# Side-chain replacements in a nanobody directed at a ribonuclease P protein

The target is the protein component of ribonuclease P from *Thermacetogenium phaeum*.

Target sequence: MLRKELRLRKNADFKNVYENGRSVAGRYVSIYYIKRGDQKGTRIGIVAGKKVGGAVTRNRVKRVLREILSHYQDLLCEEHDIVVVARKRLLTAEFHKISADVGNILKGCGLLKGM

Starting nanobody, numbered sequentially along the chain: QVQLVESGGGSAQPGGSLRLSCAVSGSNFSAVAVGWFRQAPGKQRELVARILPGNGNTNYADSVKGRFTISRDNGWNTVYLQSNSLKPEDSAVYYCNVDLYDEETIDIYDYWGQGTQVTVSS

Backbone model:
């Protein structure tokens, strides 16, 4: 499970990533990211907007993404804020396809150590 | 309600150019991230280019870097994709996408255009 100390929490930090960072989108998620340059660990935020569904559906989607991101949490380059945004198409996808989409984006963006 | 009107698609010869436009209404244009995606037959939809609302940072797929340029015109609430040095592999339906950030709820809402066809002769 994604560790709580790695979670992005403050509204201002989400705003900074969204407005000033970079963005790459896959089939099931979009990933926004920014390098902070503060020599501290990477933090991860997860967003499932109202177009994804009601509260139960959004919580389920966030739980799926936390599970996927937990596999990467020790592999991420440091000093980043990363926001993973669920797209509606995620709702009809198998877990392994969502996981592959996330992994491919992280790799392609150079967000994995040794990449 | 956010509305996206795409235009500028069509046919081109290899090495040619097209300029795609996405007019955005029903939202604060300065607060939206706008992207272009494309989907060729039998392929998955892929990001082509995206421009963010803050400092205007851009991101491009590797396959289009140096050939495509995304830009925005706040006077017309429009995002452009200038597509140069077109190749047959660029043939696809191109979709405009808007991510609208709601800072009060920390939600991102996405909207999609209807798509515009780009066809590059082989």
């Amino acid at each position: 499970m994604l560790r709580k100390e790695l979670r992005l929490r403050k509204n201002a930090d989400f705003k900074n990533v969204y407005e000033n960072g970079r963005s790459v989108a896959g089939r099931y998620v979009s990933i926004y990211y920014i390098k902070r340059g503060d020599q501290k660990g990477t933090r991860i935020g997860i967003v499932a907007g109202k177009k994804v569904g009601g509260a139960v559906t959004r919580n389920r989607v966030k739980r799926v993404l936390r599970e996927i991101l937990s596999h990467y949490q020790d592999l991420l380059c440091e000093e980043h804020d990363i926001v993973v945004v669920a797209r509606k198409r995620l709702l009809t996808a198998e877990f392994h396809k969502i996981s592959a989409d996330v992994g491919n984006i992280l790799k392609g963006c150079g967000l994995l150590k040794g990449m | 309600q956010v509305q996206l009107v795409e235009s500028g698609g069509g046919s081109a010869q290899p090495g040619g150019s097209l300029r795609l436009s996405c007019a955005v209404s029903g939202s604060n244009f300065s607060a939206v991230a706008v992207g272009w995606f494309r989907q060729a037959p039998g392929k998955q939809r892929e990001l082509v280019a995206r421009i963010l609302p803050g400092n205007g940072n851009t991101n491009y797929a590797d396959s289009v870097k140096g050939r495509f340029t995304i830009s925005r015109d706040n006077g017309w609430n429009t995002v452009y994709l200038q597509s140069n040095s077109l190749k047959p592999e660029d043939s696809a339906v191109y979709y405009c996408n808007v991510d609208l950030y709601d800072e009060e709820t920390i939600d991102i809402y996405d909207y999609w255009g209807q798509g515009t066809q780009v066809t590059v002769s082989s």

All structures and outcomes described here are computed predictions, and no binding has been measured.

## 1. Ala33→Leu + Ile108→Tyr

The first candidate enlarges binder Ala33 in CDR1 and Ile108 in CDR3. Neither has assignable contacts, because the starting design cannot be placed reliably on the target. Carrying both replacements, the nanobody is predicted to bind more weakly. Its placement remains uncertain, and the loss cannot be traced to either change alone.

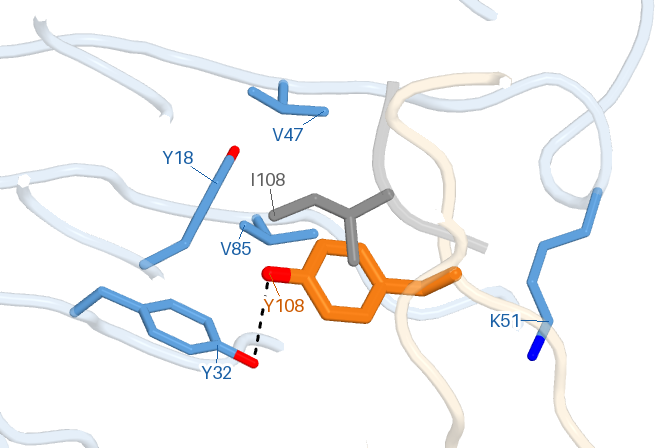
Ile108→Tyr beside target Tyr18, Tyr32, Val47, Lys51 and Val85, with the old side chain gray, the new one orange and target residues blue. Here and below, any dashes link polar atoms that lie close in one sampled model; the text follows the consensus of the predictions, so the two can differ.

## 2. Ile108→Arg

Binder Ile108, its partners undefined, becomes a long, positively charged residue. The variant is expected to associate less readily than the starting sequence, which remains the working design. Added positive charge may be unwelcome on a target rich in lysine and arginine, but no dependable pose supports this inference.

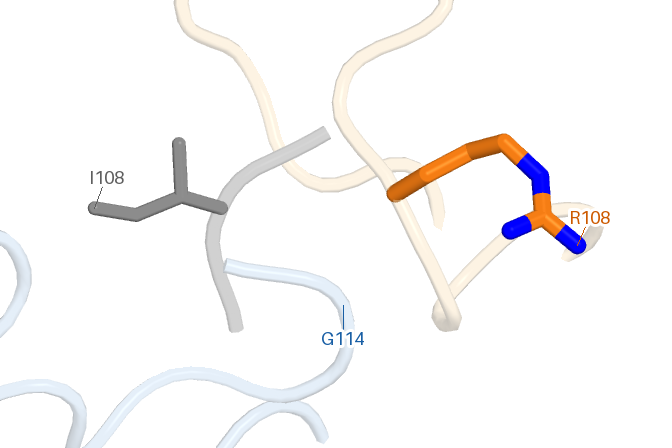
Ile108→Arg near target Gly114, with the earlier binder superposed on the variant's pose.

## 3. Leu52→Val

In CDR2, binder Leu52, also without established contacts, is shortened to valine. The computed verdict is neutral, and leucine stays. With the binding mode unresolved before and after, this says little about what the position prefers.

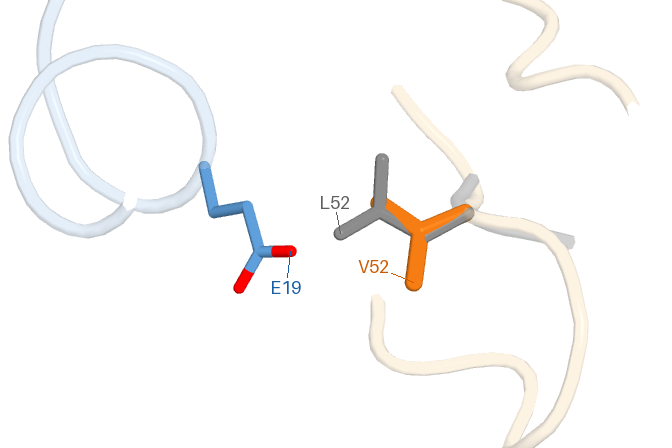
Leu52→Val near target Glu19, with the earlier binder overlaid on the variant's pose.

## 4. Val32→Ile

Binder Val32 in CDR1 has no known partner, and isoleucine extends it by one carbon. The candidate is predicted to bind about as well as the working design and is not retained. The orientation of the complex is still undetermined.

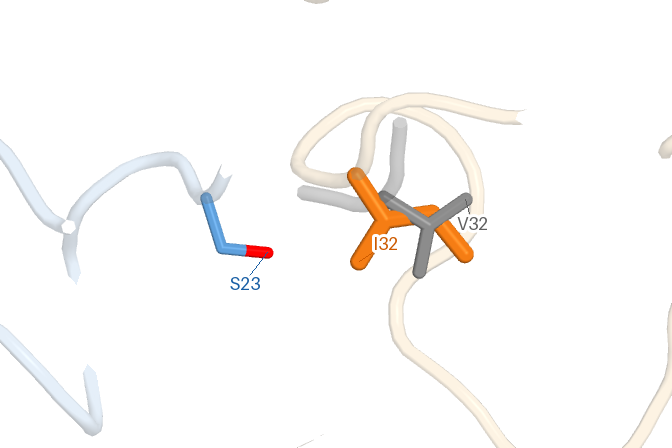
Val32→Ile near target Ser23, with the earlier binder superposed on the variant's pose.

## 5. Asn97→Ile

At the base of CDR3, binder Asn97, whose contacts are likewise unknown, exchanges its polar amide for a branched hydrocarbon. The variant is predicted to associate far more readily and becomes the working design.

The nanobody now adopts a defined pose, yet Ile97 makes no persistent contact with the target, so the gain appears indirect. Isoleucine favors β-strand conformations and might support the base of the loop, helping to position the residues that do reach the target.

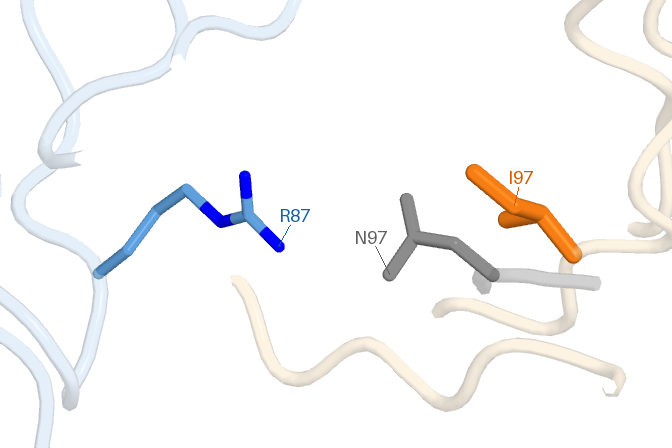
Asn97→Ile with target Arg87.

## 6. Ala33→Val + Asp107→Pro

Binder Ala33 grazes target Tyr18, while Asp107 in CDR3 rests on target Gly49 and hydrogen-bonds to the backbone of Lys50. With valine and proline in their places, the computed verdict is strongly unfavorable, and both are discarded.

Val33 finds no lasting partner, and the Pro107 backbone hydrogen-bonds to target Tyr32. The pose shifts, bringing binder Asp99 into a salt bridge with target Lys51 but separating CDR2 residues Arg50 and Leu52 from target Tyr18 and Glu19. Proline may distort CDR3, although the two replacements cannot be judged separately.

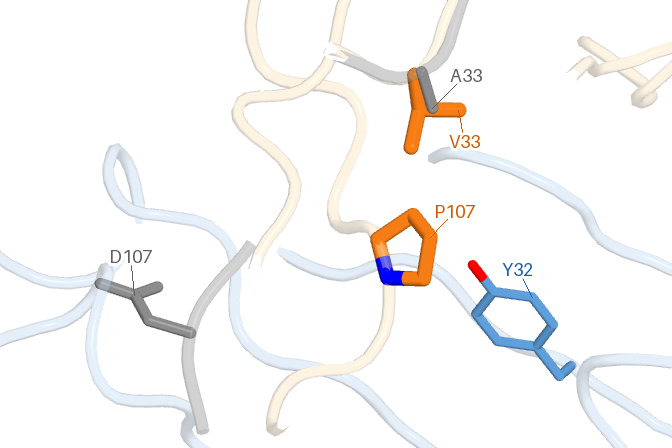
Asp107→Pro + Ala33→Val with target Tyr32, the earlier binder overlaid on the variant's pose.

## 7. Tyr109→Thr

Binder Tyr109 in CDR3 only brushes target Lys50. Carrying the smaller threonine, the nanobody is predicted to be a weaker binder, so tyrosine stays.

Thr109 packs against target Lys51 in a shifted pose. Binder Arg50 gains hydrogen bonds to target Ser23 and Tyr32, while framework residues Phe37 and Gln44 lose their packing on the target. These mixed changes offer no clear explanation for the decline.

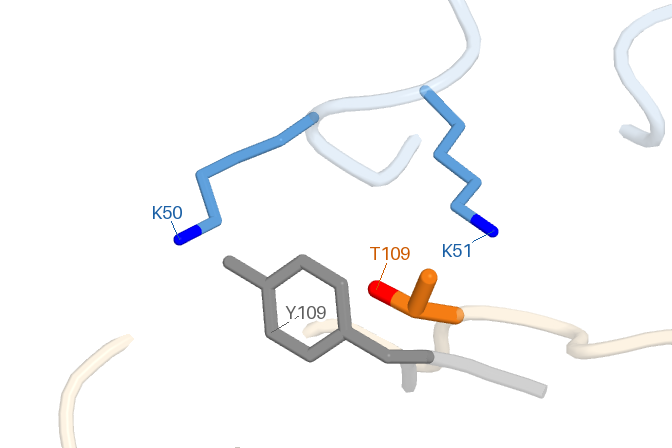
Tyr109→Thr with target Lys50 and Lys51.

## 8. Asp107→Tyr

Binder Asp107, which meets target Gly49 and the Lys50 backbone, is now replaced alone by a large aromatic residue. The variant is expected to associate much less readily and is rejected. No reliable pose survives. Since tyrosine and proline both accompany large predicted losses, a compact, acidic hydrogen-bond acceptor probably suits this lysine-bearing stretch of the target.

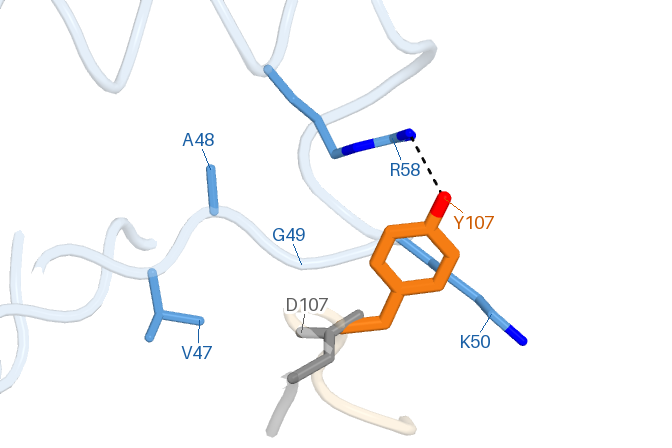
Asp107→Tyr beside target Val47, Ala48, Gly49, Lys50 and Arg58.

## 9. Ile108→His

In the working design, binder Ile108 packs against target Tyr18 and Tyr32. For histidine, the predicted verdict is strongly unfavorable, and isoleucine is kept. The complex can no longer be modelled with confidence. A polar ring is plausibly a poor substitute for an aliphatic side chain against these aromatic residues, consistent with the earlier declines for arginine and, in a paired change, tyrosine.

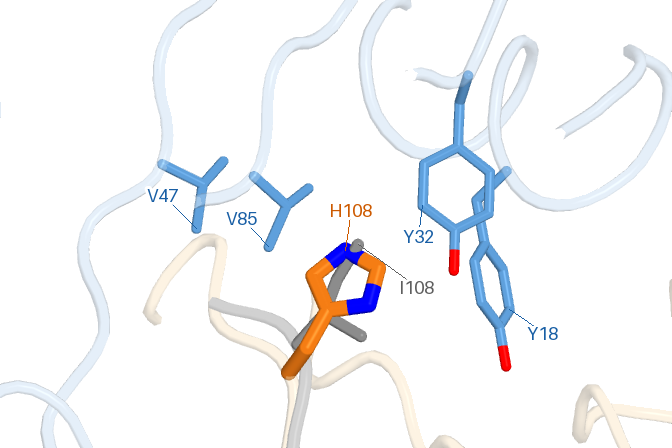
Ile108→His among target Tyr18, Tyr32, Val47 and Val85.

## 10. Glu103→Ile

Binder Glu103 in CDR3 packs and forms a salt bridge with target Lys15, and its backbone hydrogen-bonds to target Asn11. Carrying isoleucine here, the nanobody is predicted to bind far more weakly, so glutamate remains. The pose becomes uncertain. Both the lost charge and the effect of β-branching on the loop could contribute, and this result does not establish that the salt bridge is required.

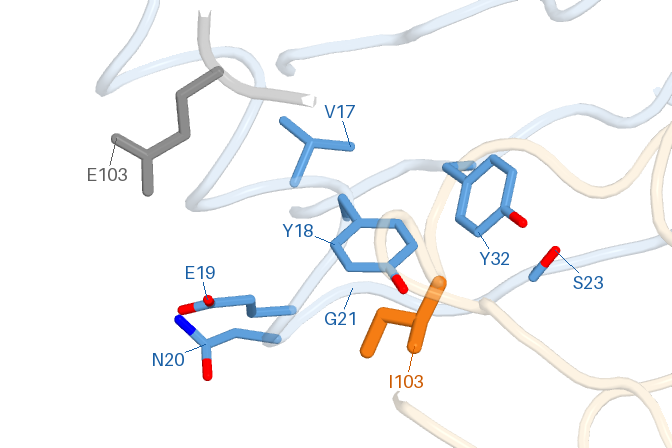
Glu103→Ile with target residues including Tyr18, Glu19 and Tyr32, the variant superposed on the earlier design's pose.

## 11. Leu52→Lys + Glu103→Asp

Binder Leu52, which lies against target Glu19, becomes lysine, and Glu103, the partner of target Lys15, is shortened to aspartate. The variant is expected to associate far less readily and is set aside.

Although both new charges look complementary to their neighbors, no dependable pose emerges. Lysine may spoil nonpolar packing, or aspartate may alter the loop's fit; the pairing leaves the cause open.

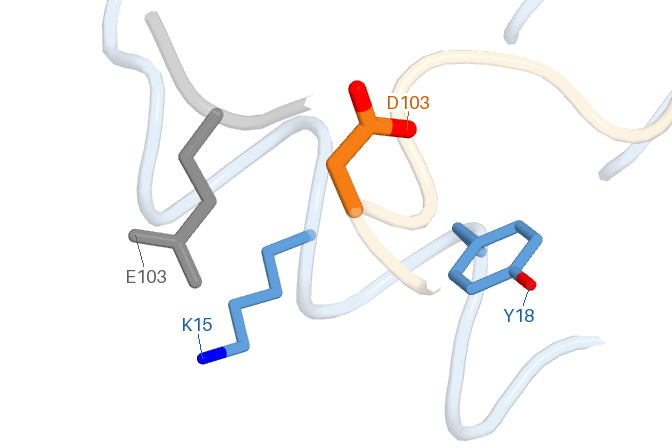
Glu103→Asp with target Lys15 and Tyr18, the variant overlaid on the earlier design's pose.

## 12. Tyr109→Asp + Asp110→Glu

This candidate alters adjacent CDR3 residues: Tyr109, in marginal contact with target Lys50, and Asp110, salt-bridged to target Lys51. The computed verdict is favorable, and both replacements enter the working design.

Asp109 packs against target Gly49 and Lys51 and hydrogen-bonds to the backbones of Lys50 and Lys51, while Glu110 pairs with target Arg87. As the pose shifts, binder Ala33 gains packing and a backbone hydrogen bond with target Tyr18, and binder Phe37 moves from target Ser23 to Arg87. The acidic pair probably suits this basic surface, with aspartate making backbone bonds not seen for threonine, but neither replacement can be credited alone.

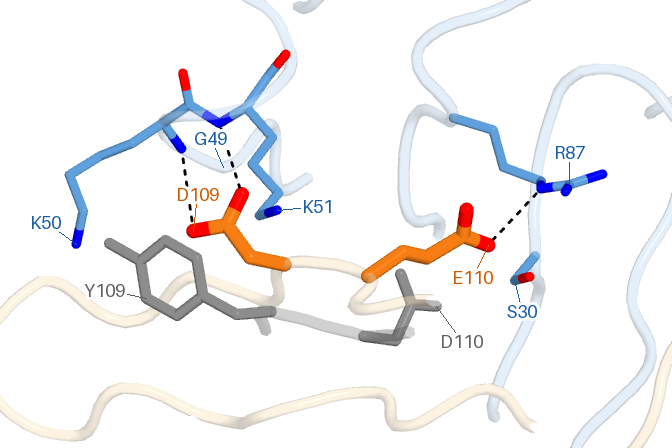
Tyr109→Asp + Asp110→Glu with target Ser30, Gly49, Lys50, Lys51 and Arg87.

## 13. Val32→Thr

Binder Val32 lies at the fringe of target Tyr18, and threonine exchanges one of its methyl groups for a hydroxyl. The candidate is predicted to be a stronger binder and becomes the working design. Thr32 touches Tyr18 just as lightly, so the contacts do not account for the gain. A polar group may simply suit the edge of the interface.

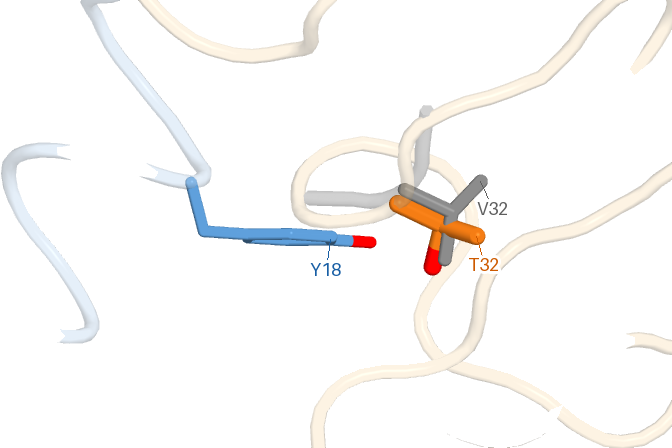
Val32→Thr with target Tyr18.

## 14. Glu103→Pro

Binder Glu103, still packed and salt-bridged against target Lys15, is replaced by proline. The variant is expected to associate about as readily as the working design, which keeps glutamate.

Pro103 only skims target Asn11, so the salt bridge appears dispensable in this background. The contrast with isoleucine could reflect loop conformation or the replacements adopted in between.

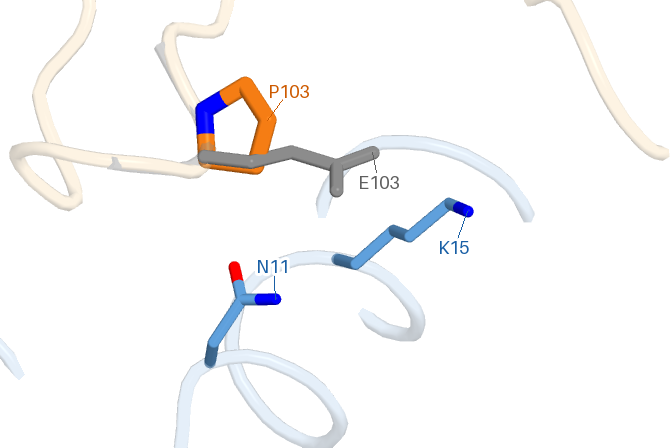
Glu103→Pro with target Asn11 and Lys15.

## 15. Ile106→Met

Binder Ile106 in CDR3 packs against target Asn11 and Phe14. For the more flexible methionine, the predicted verdict is neutral, and isoleucine stays.

Met106 keeps the same partners, and hydrogen bonds appear from binder Tyr101 to the target Lys15 backbone and from the binder Glu103 backbone to target Asn11. The site seems to accept either nonpolar shape, and the extra bonds bring no evident benefit.

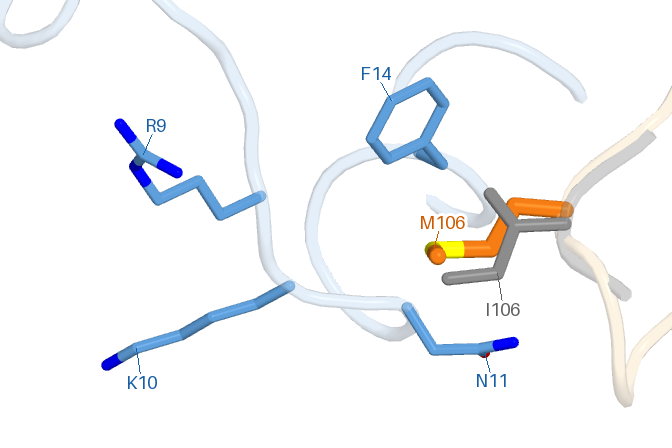
Ile106→Met beside target Arg9, Lys10, Asn11 and Phe14.

## 16. Leu52→Met + Gly54→Lys

In CDR2, Leu52 packs against target Gly21, Arg22 and Tyr32, and Gly54 shares a main-chain hydrogen bond with target Glu19. Carrying methionine and lysine respectively, the nanobody is predicted to bind more weakly, and neither is kept.

Met52 additionally reaches target Tyr18 and Ser23, while Lys54 preserves the hydrogen bond and packs on target Glu19 and Asn20. Binder Ile108, however, loses contact with Tyr18. Disturbed packing around that tyrosine, or reduced flexibility without glycine, may outweigh the added contacts.

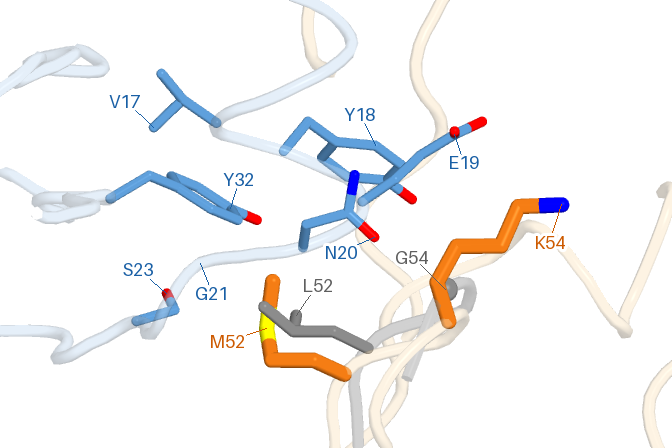
Leu52→Met + Gly54→Lys with target residues including Tyr18, Glu19, Asn20 and Tyr32.

## The resulting design and the target's preferences

The best design combines Val32→Thr + Asn97→Ile + Tyr109→Asp + Asp110→Glu. It is predicted to bind far better than the starting nanobody, through a confidently modelled interface.

Final sequence: QVQLVESGGGSAQPGGSLRLSCAVSGSNFSATAVGWFRQAPGKQRELVARILPGNGNTNYADSVKGRFTISRDNGWNTVYLQSNSLKPEDSAVYYCIVDLYDEETIDIDEYWGQGTQVTVSS

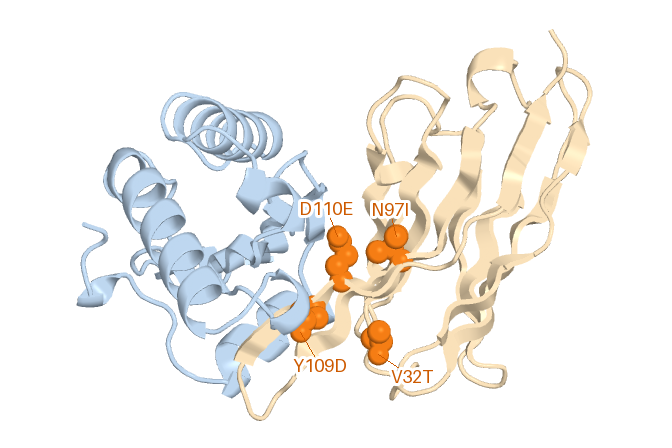
The whole final complex, with the target pale blue, the binder pale orange and side chains that differ from the start as orange spheres.

The predictions favor nonpolar packing around target Tyr18, with acidic residues facing the basic surface nearby. Binder Ile108 meets target Tyr18, Val47 and Val85 and is best kept aliphatic. Binder Tyr101 and either isoleucine or methionine at 106 cover the target helix around Asn11 and Phe14, while binder Asp99 hydrogen-bonds to target Tyr32. Binder Asp107 and Asp109 follow the target's Gly49–Lys51 stretch, and Glu110 pairs with target Arg87.

On the other flank, the models favor keeping binder Ala33 small against target Tyr18, and Leu52 and Gly54 against target Glu19–Arg22, although the unfavorable changes here all come in pairs. Isoleucine at binder position 97 and threonine at 32 are preferred despite little or no direct contact, and position 103 accepts glutamate or proline.

The predictions argue against polar rings or positive charge at binder position 108, tyrosine and possibly proline at 107, isoleucine at 103 and threonine at 109. They also give little reason to pursue extra contacts that disturb the packing around target Tyr18.